Mutating an antibody Fv against an Arsenophonus secreted effector protein

The target was a secreted effector protein from Arsenophonus: MSLSIGKNFFIREKISIGDIKEIQKNNSPIQLTLWEKIKDFFFSTGKEKAYSCIAKLNNALTELNSIEAKKHFLTLKDLASEEYKNHFLEYCYHDNYGEKIKVFELKDNRWETIIKFDYSSDENFFSYRILDVKITNL

The starting Fv, numbered sequentially along each chain, was: VH: EVQLVQSGAEVKKPGASVKVSCKASGYTFTSHIIHWVRQAPGQGLEWMGRIIPNDGITNYAQKFQGRVTMTRDTSISTAYMELSRLRSDDTAVYYCARGSLSYWGQGTLVTVSS VL: QSVLTQPPSVSEAPRQRVTISCSGSSSFMGFAVVHWYQQLPGKAPKLLIYYNDTRAAGVSDRFSGSKSGTSASLAISGLQSEDEADYYCAALDTNTPAYVFGGGTKLTVL

Co-folded model of the target and the binder:
């Protein structure tokens, strides 16, 4: 599969550092791609803060930091116009072992998921997906 | 309170290896990334790499690839950094740090001299 | 490798305000999030500001951070002799991933 297909990434535990660098070298930066999909969710007065907040969220996800990821997800929602707040989803489910999993999901104008992260309250599970990239911490 | 307590100072000869420990307390060890950062005398901070304690996955700075090994023992909440084939310019204080480098150990001086 | 550039030193009189800059390339710093650290002589670094502008717990409100484009700044107001230290910016390169430190800035209060 050619890396020129762009936004499709493999599960992190099967992707080497070299593979990650090669994929990112052939694609637009994740922050820019996310911004182009949701920039119209924000009034002009909030766009600079929203753009910065996407970088903070990406940083928190890259660090597997559920607390900071939740914070920046909710800040981004607060910046969105009322019309688009329902594109920011927060819900929970129970896994096959009965553990409660909290989920945060952002959908674009076409209602496609572009950011999703979920984690267990016992802190033993964290998973995230940005565009087509999915990373799971076991 | 979060604490990272490191092993004591070491003196090594060129060509040897050193293994520095970092014992964590006050939080769930497997839930936060551990970084290793060093500082040569009179110099700035230099990031060496990180370990995800839950699964042991590591990322190393290019400069140290092939000489550094980061490990952990989750049963005693301890991270380790081993640097091999030491040379005099590896003389530095070695720090462990948690998360977004938010909590730091006290540092471990490693002196490499003939 | 990505690089963060800081002035090697800054100085200012007591009770005045100083800023310390941190800059990098558009391809790195344009997408980065910046943290700031204080290192007192003989001590480990201490987090001051994280995620560009958020003050860490217990840090005086005399310290503030900002970021615009490829440049970030740490500001210290009401300078005190206890502020004499080395100050570092750091950012995660999310591509590698790897942390990058600036070269550090020595603050002198004259």
């Amino acid at each position: 599969m050619s890396l020129s297909i762009g936004k499709n990434f493999f599960i992190r535990e099967k992707i080497s550092i070299g593979d990650i660098k090669e994929i990112q070298k052939n694609n637009s930066p994740i922050q820019l791609t996310l911004w182009e999909k949701i920039k119209d969710f924000f009034f002009s007065t909030g766009k600079e803060k929203a753009y910065s907040c996407i970088a903070k969220l990406n940083n928190a996800l890259t660090e597997l930091n559920s607390i900071e990821a939740k914070k920046h997800f909710l800040t981004l929602k607060d910046l969105a116009s009322e019309e688009y707040k329902n594109h920011f989803l927060e819900y929970c489910y129970h896994d096959n072992y009965g553990e409660k999993i909290k989920v945060f999901e952002l959908k674009d104008n076409r209602w496609e998921t572009i950011i999703k992260f979920d984690y267990s309250s016992d802190e033993n599970f964290f998973s995230y997906r940005i565009l087509d990239v999915k990373i799971t911490n076991l | 309170e979060v604490q990272l307590v490191q092993s004591g100072a070491e003196v090594k000869k060129p060509g040897a290896s050193v293994k520095v420990s970092c014992k964590a307390s006050g939080y769930t060890f497997t839930s936060h990334i551990i970084h290793w950062v060093r500082q040569a005398p009179g110099q700035g901070l230099e990031w060496m790499g990180r370990i995800i304690p839950n699964d042991g996955i590591t990322n190393y700075a290019q400069k140290f690839q092939g000489r550094v090994t980061m490990t952990r023992d989750t049963s005693i909440s301890t991270a380790y950094m081993e640097l091999s084939r030491l040379r005099s310019d590896d003389t530095a204080v070695y720090y462990c740090a948690r998360g977004s480098l938010s909590y730091w150990g006290q540092g471990t001086l490693v002196t490499v001299s003939s | 490798q990505s690089v963060l550039t800081q002035p090697p030193s800054v100085s200012e009189a007591p009770r005045q305000r100083v800023t310390i800059s941190c800059s990098g390339s558009s391809s790195f710093m344009g997408f980065a999030v910046v943290h700031w650290y204080q290192q007192l002589p003989g001590k480990a670094p201490k987090l001051l500001i994280y995620y560009n502008d958020t003050r860490a717990a217990g840090v005086s409100d005399r310290f503030s951070g900002s970021k615009s484009g490829t440049s970030a700044s740490l500001a210290i107001s009401g300078l005190q002799s206890e502020d004499e230290a080395d100050y570092y910016c750091a950012a995660l390169d999310t591509n590698t991933p790897a942390y990058v430190f600036g070269g550090g800035t020595k603050l002198t209060v004259l």

All structures and binding effects described here, however plausible, were computed rather than measured.

1. The first variant combined VH H32R and D55I. His32 had no steady target contact, and Asp55 only grazed target Asn137 and Leu138. The variant was predicted to bind better, and both mutations were kept. Arg32 formed a salt bridge with target Glu123, and Ile55 packed against target Asn137 and Leu138. Either charge pairing or closer packing could explain the gain.

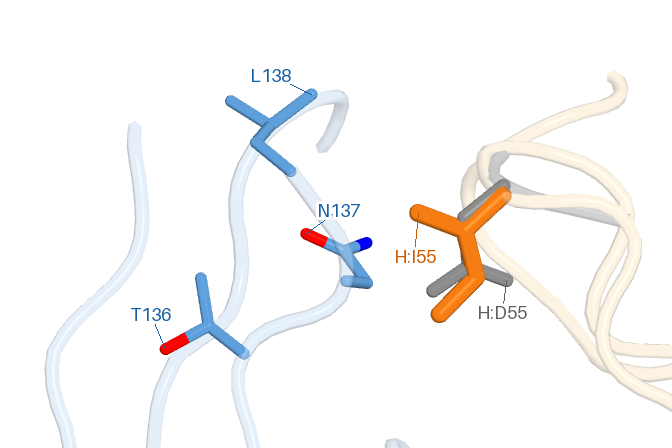
VH D55I beside target Thr136, Asn137 and Leu138, with the old side chain gray, the new one orange and target residues blue. In every panel, a dashed line is a polar contact in that particular model; the description keeps to bonds found in a majority of the models.

2. VH S100H and VL Y51K replaced a serine hydrogen-bonded to target Glu63 and a tyrosine lying against target Lys56, Asn59, Ala60, Glu68 and His72. Predicted engagement faded sharply, and the pair was discarded. No reliable pose emerged, so crowding by histidine and loss of the aromatic ring remained only possible causes.

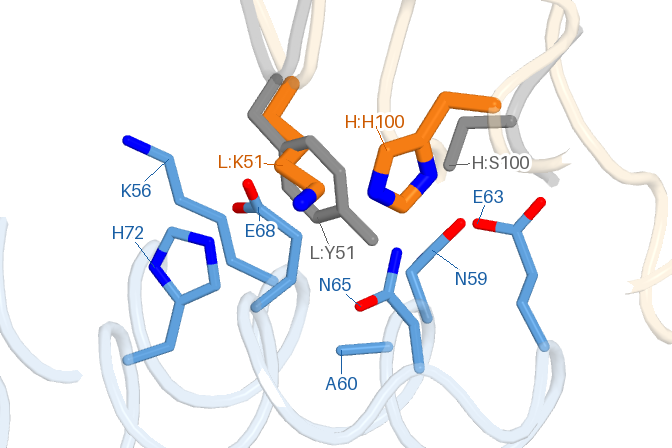
VL Y51K and VH S100H among target Lys56, Glu63, Glu68 and His72.

3. VL T54V and L92V changed a threonine that brushed target Lys71 and a leucine packed against target Thr62 and Glu63. Compared with the best design so far, the variant showed a large loss of predicted affinity and was dropped. It could not be placed confidently, leaving no contacts to explain the loss.

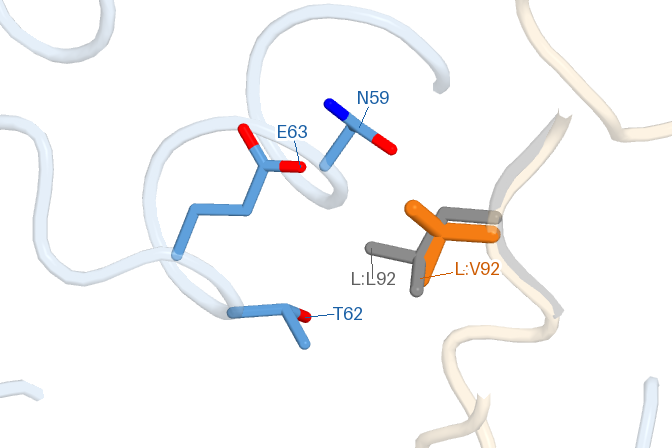
VL L92V near target Asn59, Thr62 and Glu63.

4. VL Y50K altered a framework tyrosine that scarcely reached target Glu68. This variant was predicted to bind better and was carried forward. Lys50 formed a salt bridge with that glutamate, apparently outweighing the contacts that neighboring VL Tyr51 lost with target Asn59 and the Ala60 backbone.

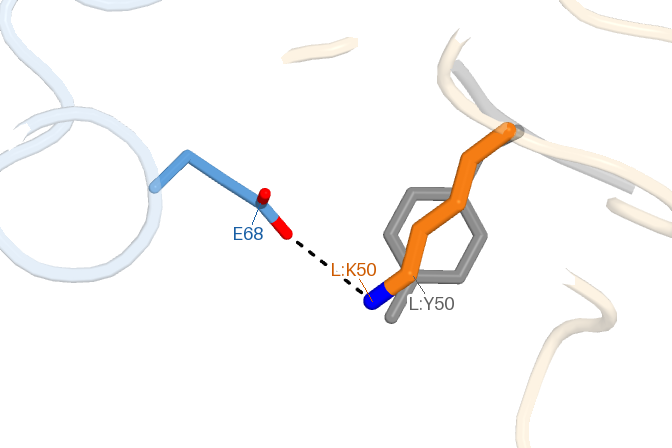
VL Y50K beside target Glu68.

5. VH R32Y and I55V replaced the arginine paired with target Glu123 and the isoleucine resting on target Asn137 and Leu138. Modelled engagement weakened, and neither was kept. Val55 preserved the packing, but Tyr32 found no steady partner, making the lost salt bridge the likelier cause.

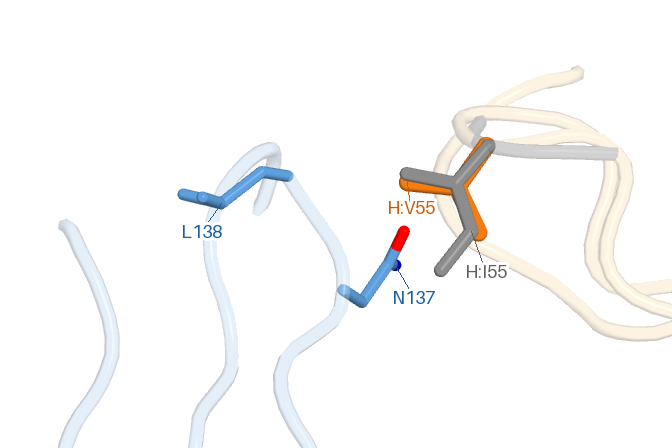
VH I55V beside target Asn137 and Leu138.

6. VH R32Y and VL K50Y put tyrosines in place of the residues bridging to target Glu123 and Glu68. Predicted affinity fell far below that of the best design so far, which was retained. The pose shifted, and each tyrosine merely skimmed its glutamate, suggesting that the charge pairs had helped hold the Fv in place.

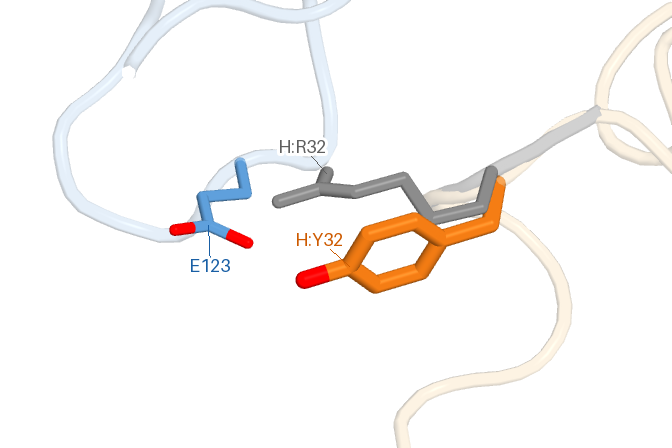
VH R32Y beside target Glu123.

7. VH I55N and S100D changed the isoleucine against target Asn137 and Leu138 and the serine bonded to target Glu63. The variant was predicted to bind better and became the best design so far. Asn55 kept the packing and added hydrogen bonds to the backbone of target Thr136 and Asn137. Asp100 made a backbone hydrogen bond to target Glu63, and both it and VH Arg32 bonded to target Asn65. Together these bonds probably offset the cost of placing Asp100 near the like charges of target Glu63 and Glu68.

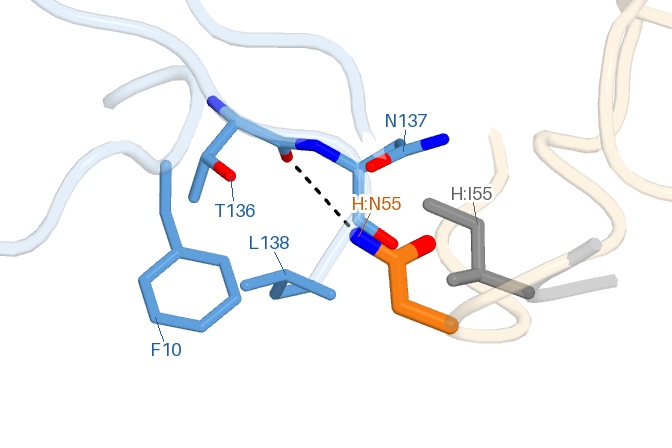
VH I55N with target Phe10, Thr136, Asn137 and Leu138.

8. VL P97Q replaced a proline resting on target Thr62. Predicted engagement remained about steady, and proline stayed. Gln97 packed on the same threonine, while VH Arg50 lost its hydrogen bond to that residue's backbone, apparently at little net cost.

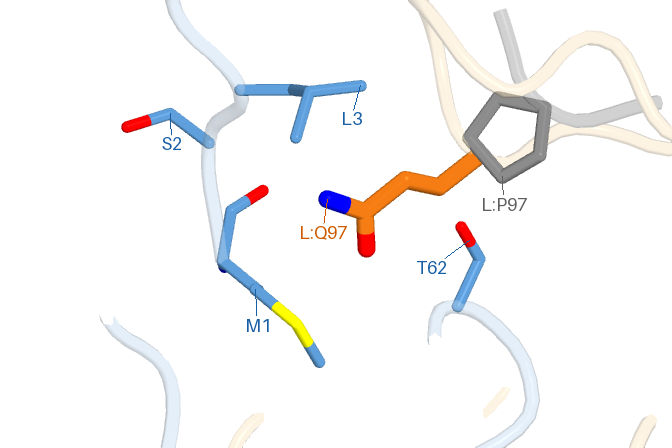
VL P97Q with target Met1, Ser2, Leu3 and Thr62.

9. VH I52V shortened a side chain touching target Leu64 and Asn137. Relative to the best design so far, computed affinity hardly changed, and the mutation was not adopted. Valine kept both contacts, so the extra carbon of isoleucine seemed dispensable.

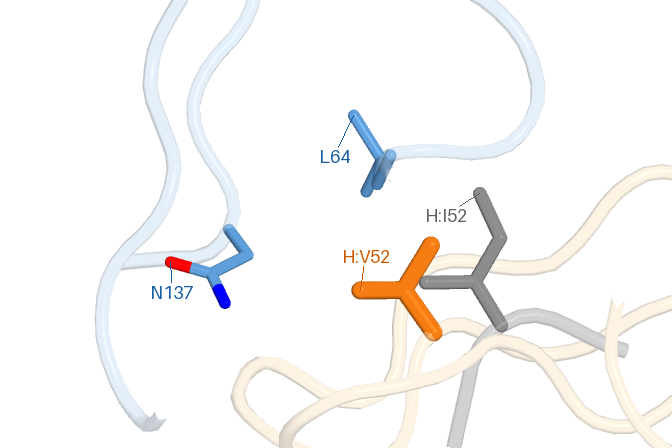
VH I52V beside target Leu64 and Asn137.

10. VH G99S and VL Y51R changed a glycine that grazed target Glu63 and the tyrosine lying across the target's helices at Lys56 and His72. The variant was predicted to bind far worse and was set aside. Without a dependable pose, contacts could not show which mutation was responsible.

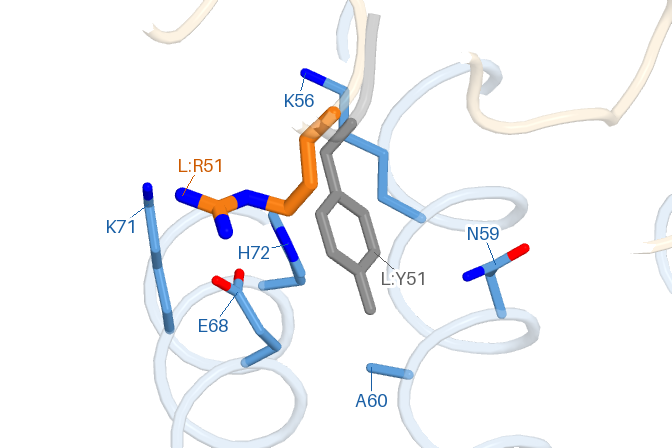
VL Y51R overlaid near target Lys56, Glu68, Lys71 and His72.

11. VH D100S and VL F31N replaced the aspartate bonded to target Glu63 and Asn65 and a phenylalanine packed against target Pro29, Gln31 and Leu32. Modelled engagement declined, and both were discarded. Ser100 only brushed target Asn59 and Glu63. Asn31 kept contact with target Gln31 and hydrogen-bonded to the target's own Tyr51, but no longer covered the proline and leucine. Lost polar bonds and lost nonpolar packing may both have contributed.

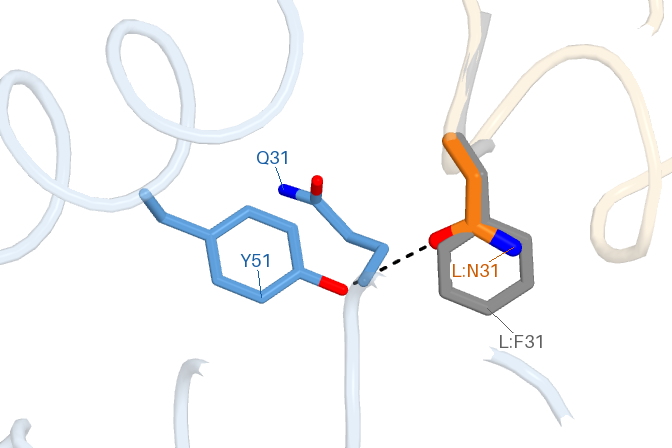
VL F31N beside target Gln31 and Tyr51.

12. VL Y51R alone replaced the ring contacting target Lys56, Asn59, Ala60, Glu68 and His72. Against the best design so far, it showed a large loss of predicted affinity and was rejected. No trustworthy pose was found. This mutation was thus sufficient for a severe loss, perhaps because a flexible cation packs poorly here and is repelled by target Lys56.

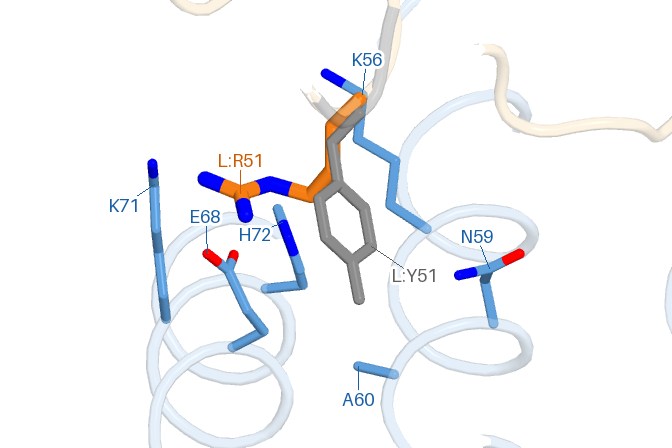
VL Y51R overlaid near target Lys56, Asn59, Ala60 and Glu68.

13. VH N55R and VL Y51F changed the asparagine bonded to the backbone of target Thr136 and Asn137 and removed the hydroxyl from the tyrosine on the target's helices. The variant was predicted to bind worse and was not kept. Phe51 retained the ring's packing, whereas Arg55 bonded to the backbone of target Leu138 instead. VH Arg32 lost contact with target Asn65, and VH Asp100 lost its backbone bond to target Glu63. These changes pointed toward N55R, although neither mutation was tested alone.

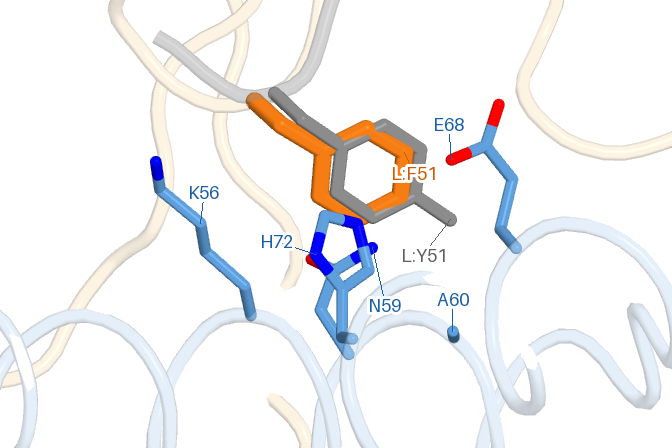
VL Y51F among target Lys56, Asn59, Ala60, Glu68 and His72.

14. VH N54R replaced an asparagine hydrogen-bonded to the backbone of target Asn124 and Asn137. Predicted engagement held roughly level, and Asn54 stayed. Arg54 packed against both residues, which may have compensated for the missing bonds.

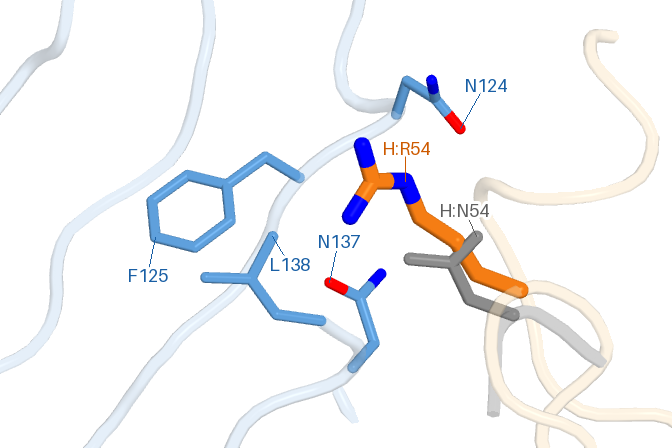
VH N54R with target Asn124, Phe125, Asn137 and Leu138.

15. VH R32Y and R50T removed arginines bonded to target Asn65 and the backbone of target Thr62, respectively. Computed affinity dropped far below that of the best design so far, and both arginines were retained. The pose shifted, bringing Thr50 against target Phe10, while Tyr32 hardly reached target Glu123 and VH Asp100 lost its bond to target Asn65. Disruption of this polar network was a likely cause.

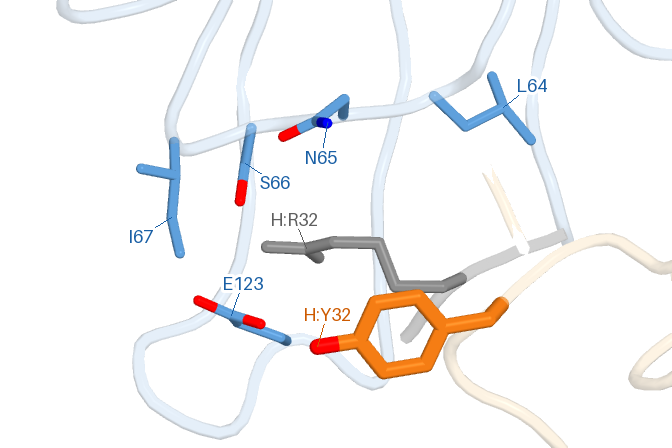
VH R32Y with target Leu64, Asn65, Ser66, Ile67 and Glu123.

16. VH N55V and VL Y51N replaced the asparagine bonded to target Thr136 and Asn137 and the tyrosine spanning the target's helices. The variant was predicted to bind far worse and was discarded. In a shifted pose, Val55 only skimmed target Asn137 and Leu138, and Asn51 packed on target Lys56 alone. Probably valine could not supply the hydrogen bonds, and asparagine was too small to stand in for the ring.

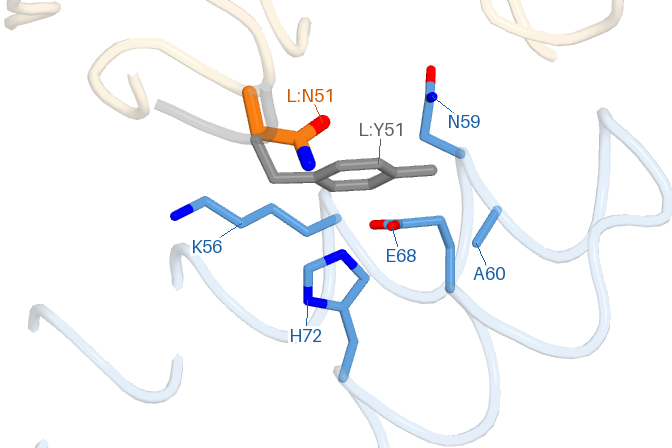
VL Y51N among target Lys56, Asn59, Ala60, Glu68 and His72.

The best design overall was variant 7, predicted to bind far better than the start. It carried VH H32R, D55N and S100D with VL Y50K: VH: EVQLVQSGAEVKKPGASVKVSCKASGYTFTSRIIHWVRQAPGQGLEWMGRIIPNNGITNYAQKFQGRVTMTRDTSISTAYMELSRLRSDDTAVYYCARGDLSYWGQGTLVTVSS VL: QSVLTQPPSVSEAPRQRVTISCSGSSSFMGFAVVHWYQQLPGKAPKLLIKYNDTRAAGVSDRFSGSKSGTSASLAISGLQSEDEADYYCAALDTNTPAYVFGGGTKLTVL

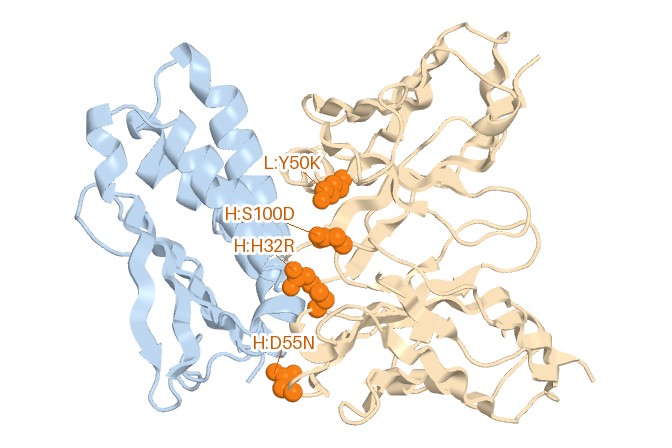
The final complex, with the target pale blue, the binder pale orange and side chains that differ from the start as orange spheres.

Against this target, the predictions favored an aromatic ring at VL 51, lying across the helices, and a lysine at VL 50 to pair with target Glu68. These two preferences had support from single mutations. Paired mutations suggested a polar network of VH Arg32, Arg50 and Asp100 around target Thr62, Glu63 and Asn65, an asparagine at VH 55 to bond with the target's C-terminal backbone, and nonpolar packing from VL Phe31 and Leu92. VH 52, VH 54 and VL 97 each tolerated the substitution tried, without gain. The predictions disfavored charged or small residues at VL 51, and combinations that traded the charged contacts at VH 32 or VL 50 for tyrosine.